User: The target is a transporter-associated domain-containing protein from Gemmatimonadota, possibly just one domain of it.

Target sequence: MVGQIYDEYDRPSGDSRPTPPAGTAPVITGSTPIREVNVAFGLELDEQDYTTIGGFLFGALGRLPKPGDQVAVKGALFEIVEMEGRRVGAVRVVRRAATGSEA

Starting minibinder sequence: SFFEEAVLRRIEELAKYSDAVNYHAARGLKMLREAKSVEELKRRFGELIRKYIEKFKEDREKILEIYRLIVLLAKRKFGQ

A model of the two together, with the target as the first chain:
Amino acid sequence: MVGQIYDEYDRPSGDSRPTPPAGTAPVITGSTPIREVNVAFGLELDEQDYTTIGGFLFGALGRLPKPGDQVAVKGALFEIVEMEGRRVGAVRVVRRAATGSEA
Amino acid sequence: SFFEEAVLRRIEELAKYSDAVNYHAARGLKMLREAKSVEELKRRFGELIRKYIEKFKEDREKILEIYRLIVLLAKRKFGQ
């Protein structure tokens, strides 16, 4: 056991959250290509050369998305965080690959 | 081909306009890959237009242009 724990590693001066919220999932832009979403999150969403996660979510919902909407797929839950006009601006991606029985 | 590449580039540009236009571009190109004839594709596009025409009138003209461009690709695919 070494005593390196005394260092002040993460003492940023900003007023940001001191620790990440538990269960915070990554947020991506709605313009992110589906190919990149698949690679980054290990998913198998139907790919086209220029399909974005925003266009995918539009199709899955069958209407213009709004903040708080959720779309479940194999391996992930997508939550709309923010709209930019007629496009999704930000999407939270919650990986669902765990096999645990808890909610 | 050069013609097909130009059409696809135009579709890609239109697809950046909104999520609805992006969805229809992607869906339409998938339908082109699966289609067995130009007539089949046009019929399916007509059904999608009826479903969405009232919901997104600001996107309507771009979605129609996407479908027209994909029909051009279909005519090349099926020799028409």

Reply: All structures and outcomes here are computed, and none comes from a binding measurement.

User: Should the binder mutation Y52->F be avoided?

Reply: Not necessarily; it's predicted to be about neutral. Neither tyrosine nor phenylalanine at this helix 3 position makes steady contact with the target, so removing the hydroxyl seems to cost little here. The starting design remains the current lead.

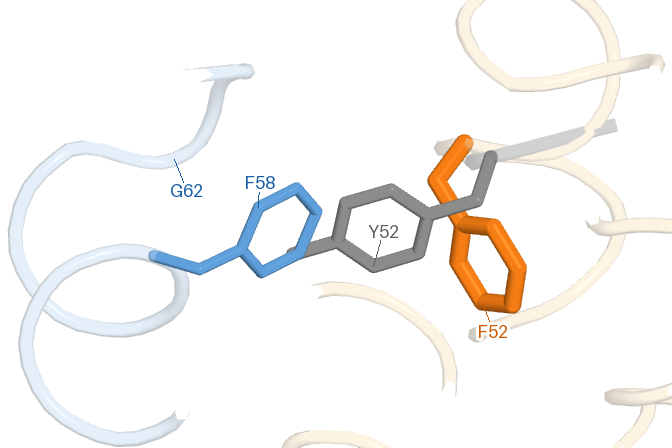
Binder Y52->F is shown near target F58 and G62, with the old side chain gray, the new one orange and target residues blue. Throughout, dashed lines are the polar contacts of just the one model drawn; the discussion ignores those that don't recur across predictions.

User: Does H24->F, in the binder's helix 2, leave binding intact?

Reply: Yes, and it improves predicted binding. The histidine has no lasting contact, whereas phenylalanine packs against target F58, and binder D19 gives up its own contact with that ring. A nonpolar aromatic side chain is probably the better partner for F58. This becomes the current lead.

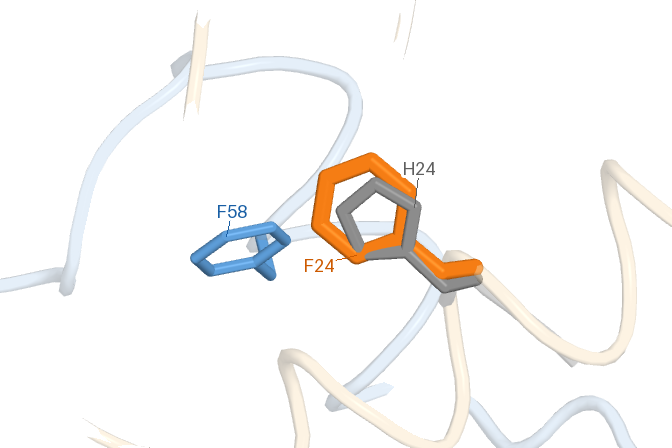
Binder H24->F is shown with target F58.

User: How does A26->K, also in helix 2, alter the interaction with the target?

Reply: The predicted interaction is greatly diminished. Binder A26 rests against target Y50, and with lysine there is no reliable bound arrangement. A long, charged side chain may not fit where a methyl group sits so close to the target. Alanine stays.

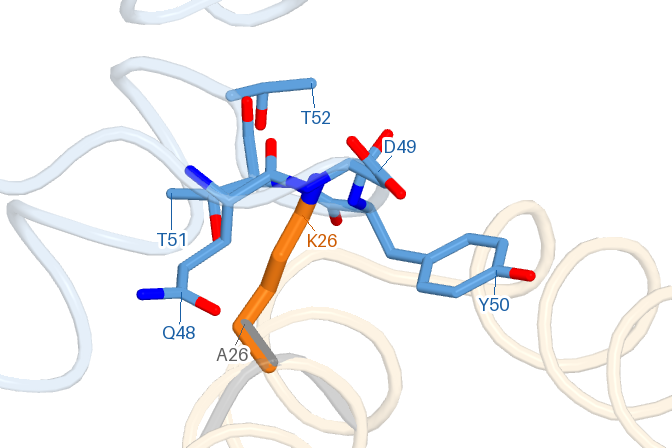
Binder A26->K, overlaid on the earlier design's pose, is shown with target Q48, D49, Y50, T51 and T52.

User: Does E12->W, in the binder's helix 1, compromise recognition of the target?

Reply: Yes, predicted recognition is compromised. The glutamate has no steady contact in the current lead, while tryptophan lies against target Y50. The contacts don't explain the decline, but they show that an added aromatic contact need not help. The mutation is dropped.

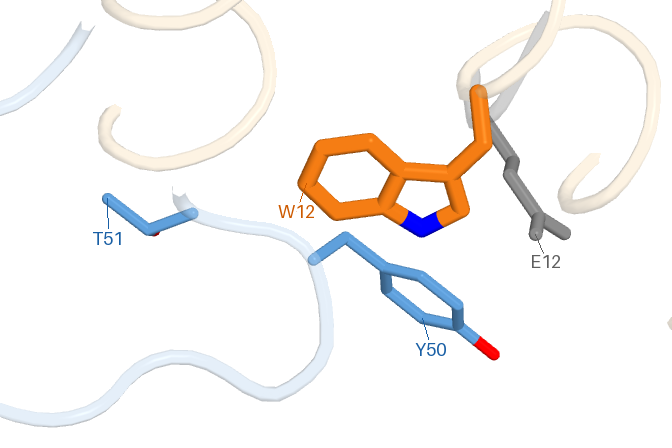
Binder E12->W is shown with target Y50 and T51.

User: Is binding better after R33->M in the binder's helix 2, or not?

Reply: Not. It's predicted to be much worse. Arginine only grazes target Q48, and methionine makes no stable contact. So light a touch hardly explains the loss, though arginine's charge might matter near the target's acidic loop around D46 and D49. R33 is kept.

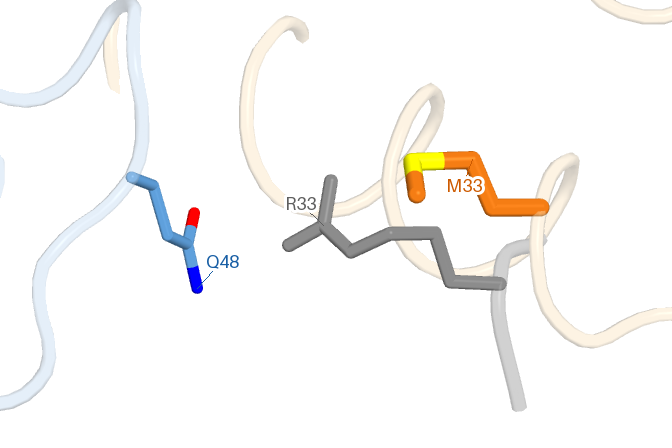
Binder R33->M is shown with target Q48.

User: Should the helix 2 pair D19->Q and N22->I be avoided?

Reply: Yes, predicted binding drops sharply. Binder D19 sits against target G54 and R87, hydrogen-bonds to the backbone of V88, and makes a backbone-to-backbone hydrogen bond with R86. Binder N22 lies against target T52 and G55.

The variant has no convincing docked position. Short polar side chains may suit this glycine-rich surface better than longer or greasier ones, but the two effects can't be separated. Neither mutation is kept.

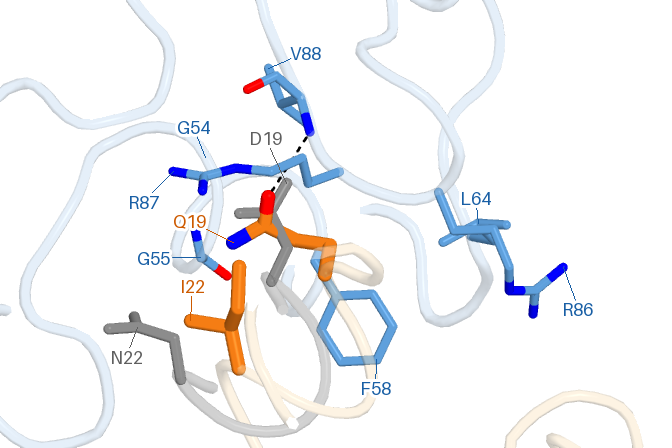
Binder D19->Q and N22->I are shown with target G54, G55, F58, L64, R86, R87 and V88.

User: Does D19->Y on its own leave binding intact?

Reply: No, it severely impairs predicted binding. The aspartate's contacts with target G54 and R86 through V88 give way to an uncertain placement of the binder. A compact carboxylate can accept a backbone hydrogen bond and complement nearby arginines, which tyrosine probably can't reproduce. The current lead stands.

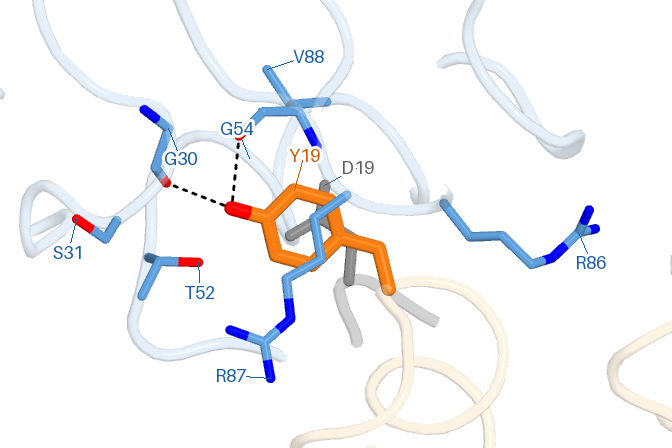
Binder D19->Y is shown with target G30, S31, T52, G54, R86, R87 and V88.

User: What does F56->N, in the loop after the binder's helix 3, do to the interaction?

Reply: The predicted interaction is enhanced. Phenylalanine only brushes target R63, and asparagine has no steady contact. Elsewhere, however, binder Y52 gains a hydrogen bond to target R86. The benefit may be indirect, with a smaller, polar loop residue letting that tyrosine settle against the target. This is now the current lead.

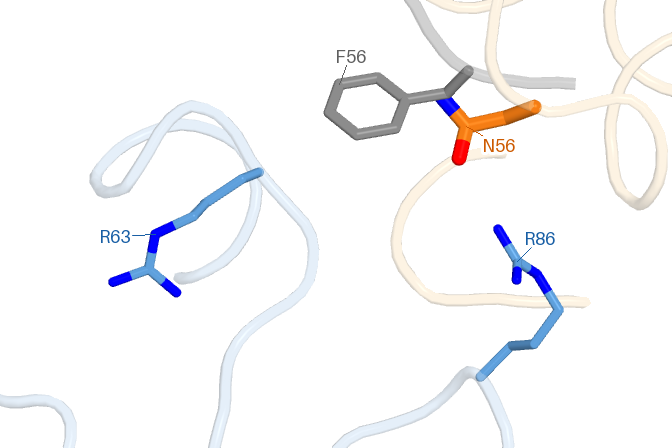
Binder F56->N is shown with target R63 and R86.

User: Do the binder mutations F24->L and Y52->A together compromise recognition?

Reply: Yes, recognition is expected to suffer. In the current lead both binder rings press on target F58, and Y52 also hydrogen-bonds to target R86. Leucine and alanine keep none of this, although binder D19 touches F58 again. The smaller side chains probably can't reach, but how much each loss matters is unresolved. Both rings stay.

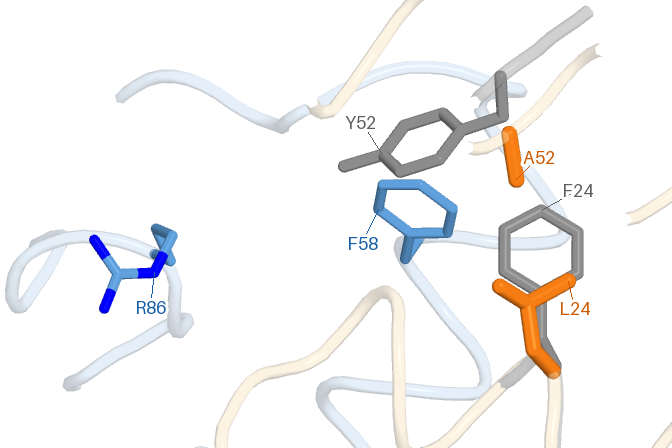
Binder F24->L and Y52->A are shown with target F58 and R86.

User: Is binding better after D19->F in the binder, or not?

Reply: No, the prediction is far worse. Aspartate nestles against target G54 and R87 and hydrogen-bonds with the backbone of R86 and V88, while the phenylalanine variant finds no dependable pose. As with tyrosine, the likely problem is losing a short, charged hydrogen-bond acceptor. D19 stays.

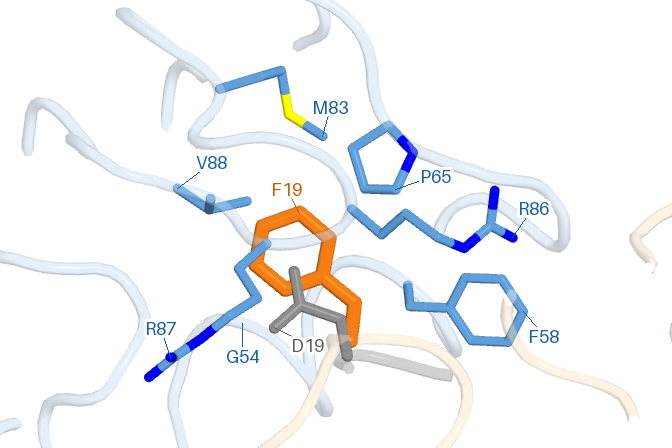
Binder D19->F is shown with target G54, F58, P65, M83, R86, R87 and V88.

User: Should E12->D together with R27->E be avoided in the binder?

Reply: Yes, modelled binding falls steeply. Binder E12 now leans on target Y50, and R27, in helix 2, just reaches target Q48. With both changed, the binder can't be placed with confidence. Shortening E12 could forfeit its contact, and reversing the charge at 27 could repel the target's acidic loop. Either or both may be responsible, and neither is kept.

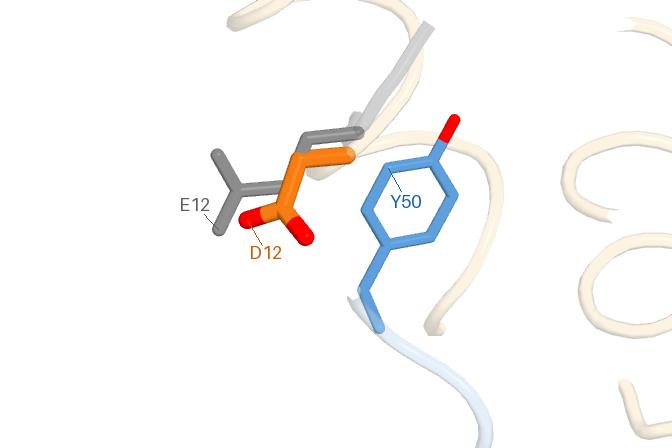
Binder E12->D is shown with target Y50.

User: Do the binder mutations D19->S and A20->S leave binding intact?

Reply: No, predicted binding is badly impaired. D19 holds its usual place by target G54 and R86 through V88, and A20 touches target F58; the double serine variant has no trustworthy pose. Serine is small but lacks aspartate's charge and reach, and at 20 it puts a hydroxyl beside a nonpolar ring. Either could contribute. The current lead is unchanged.

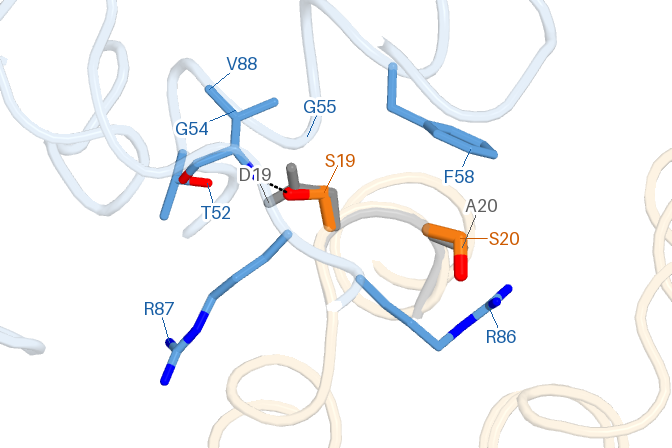
Binder D19->S and A20->S are shown with target T52, G54, G55, F58, R86, R87 and V88.

User: How do L41->A in the binder's helix 3 and R76->A in helix 4 alter the interaction?

Reply: The interaction is predicted to strengthen. Neither position has steady target contact before or after, and the only interface change is that binder A26 stops touching target Q48. That doesn't explain the gain. An effect on the binder's own helices is possible, but neither mutation can take the credit alone. Both enter the current lead.

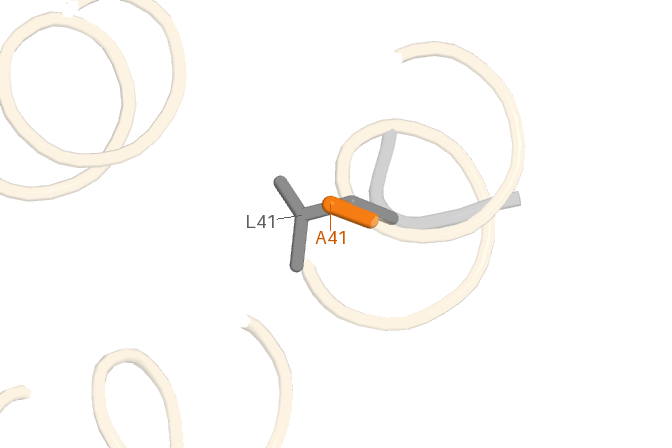
Binder L41->A is shown, with no target residue close enough to draw.

User: Do A20->S and L29->I, both in helix 2, compromise recognition?

Reply: Yes, predicted recognition is heavily compromised. Serine still touches target F58, as alanine does, and isoleucine still touches target Y50, as leucine does, so the contacts don't account for it. Added polarity beside F58 or a beta-branched side chain in the helix might spoil the fit. The pair is discarded.

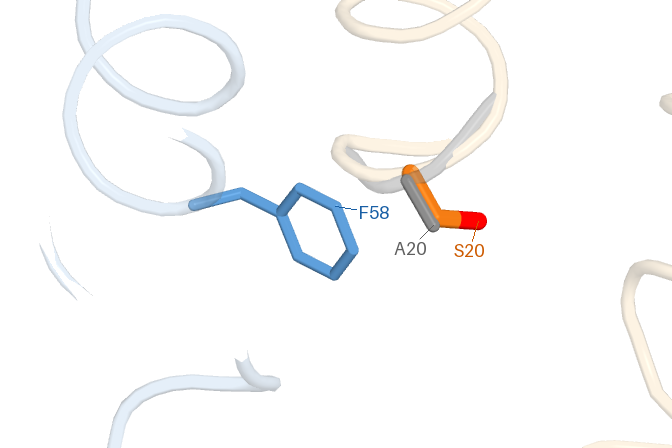
Binder A20->S is shown with target F58.

User: Is binding better after E12->D and Y17->F in helix 1, or not?

Reply: It's predicted to be worse. Binder E12 contacts target Y50, and the shorter aspartate doesn't. Binder Y17 skims target R87, whereas phenylalanine rests on R86. The new contact may not make up for the lost one, though this round doesn't isolate either mutation. The current lead stands.

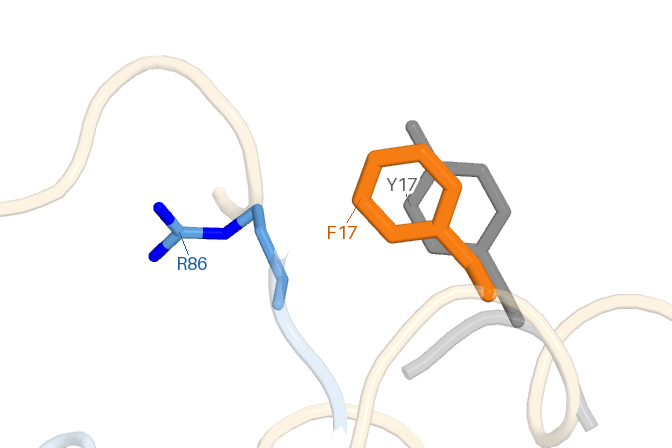
Binder Y17->F is shown with target R86.

User: Should the binder pair N22->S and A41->F be avoided?

Reply: Yes, expected binding drops a long way. N22 hydrogen-bonds to the backbone of target Y50 and T52 and lies against T52 and G55. Serine instead bonds to target T51 and T52. Position 41 stays off the interface either way.

Binder Y23 also loses contact with target G55, binder F24 with target F58, and binder Y52 loses its hydrogen bond to target R86. This suggests a shifted interface, caused by the shorter serine, the added bulk at 41, or both. Neither is kept.

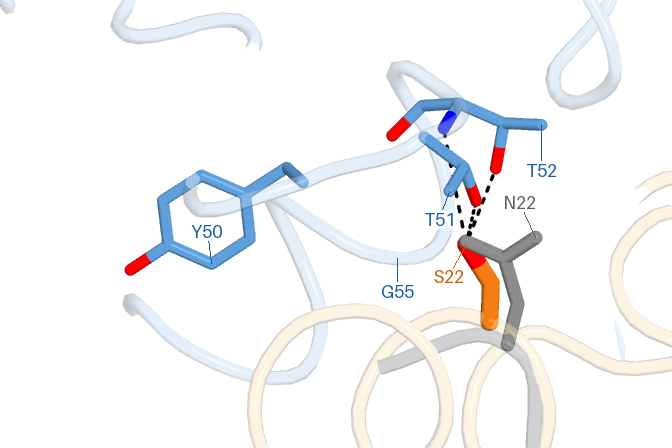
Binder N22->S is shown with target Y50, T51, T52 and G55.

User: Does E58->V, in the binder's helix 4, leave binding intact?

Reply: No, it impairs predicted binding. Both glutamate and valine touch target R86, but valine has no negative charge to complement it, and binder Y52 loses its hydrogen bond to that arginine. The glutamate may help hold R86 where the tyrosine can reach it. E58 stays.

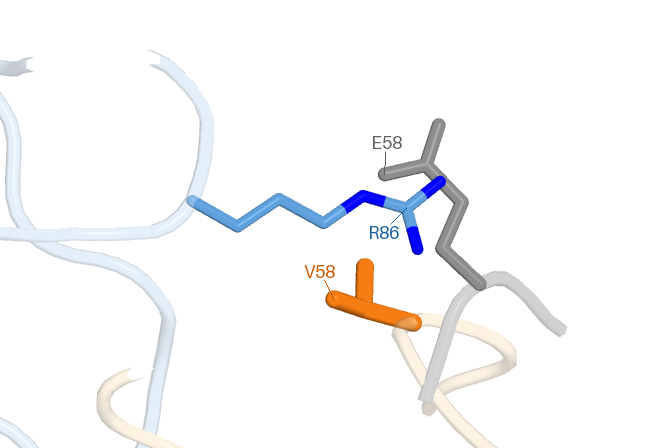
Binder E58->V is shown with target R86, with the old binder overlaid on the new pose.

User: Which design comes out best overall?

Reply: The one carrying H24->F, L41->A, F56->N and R76->A. It is predicted to bind far better than the start, with a confidently modelled interface.

Final sequence: SFFEEAVLRRIEELAKYSDAVNYFAARGLKMLREAKSVEEAKRRFGELIRKYIEKNKEDREKILEIYRLIVLLAKAKFGQ

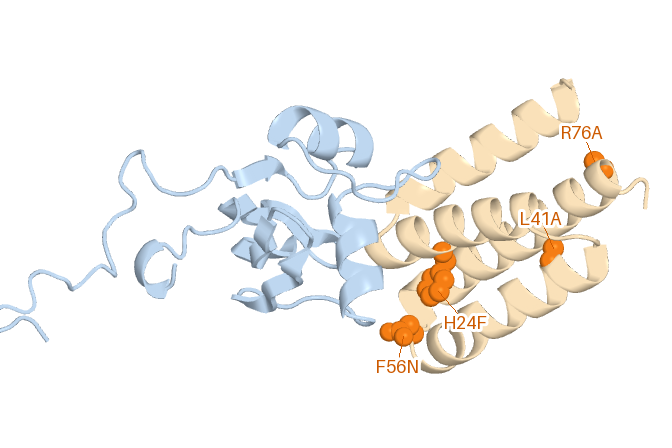
The final complex is shown with the target pale blue, the binder pale orange and the side chains that differ from the start as orange spheres.

User: What does this target want from a binder?

Reply: The predictions favor short polar side chains on helix 2 that hydrogen-bond to the target's backbone: binder D19 at target V88, and binder N22 at target Y50 and T52. The evidence is firmest for D19, since N22 changes only alongside other mutations.

Around target F58, they favor nonpolar packing from binder A20 and the rings of Y23, F24 and Y52. At target R86, they favor acidic and hydrogen-bonding partners: binder E58, the salt bridge from binder D59, and the hydroxyl of binder Y52. Binder Y23 and D59 are never varied, so their roles rest on contacts alone. Near target Y50 and Q48, the favored binder keeps E12, a small A26, L29 and R33. It also has asparagine at loop position 56 and the alanine pair at 41 and 76, all without steady target contact.

The predictions argue against replacing binder D19, putting lysine at 26 or tryptophan at 12, and trading R33 or E58 for a hydrophobic residue. Serine at 20, aspartate at 12, glutamate at 27 and trimming the rings at 24 and 52 are also suspect, though each appears only in combination.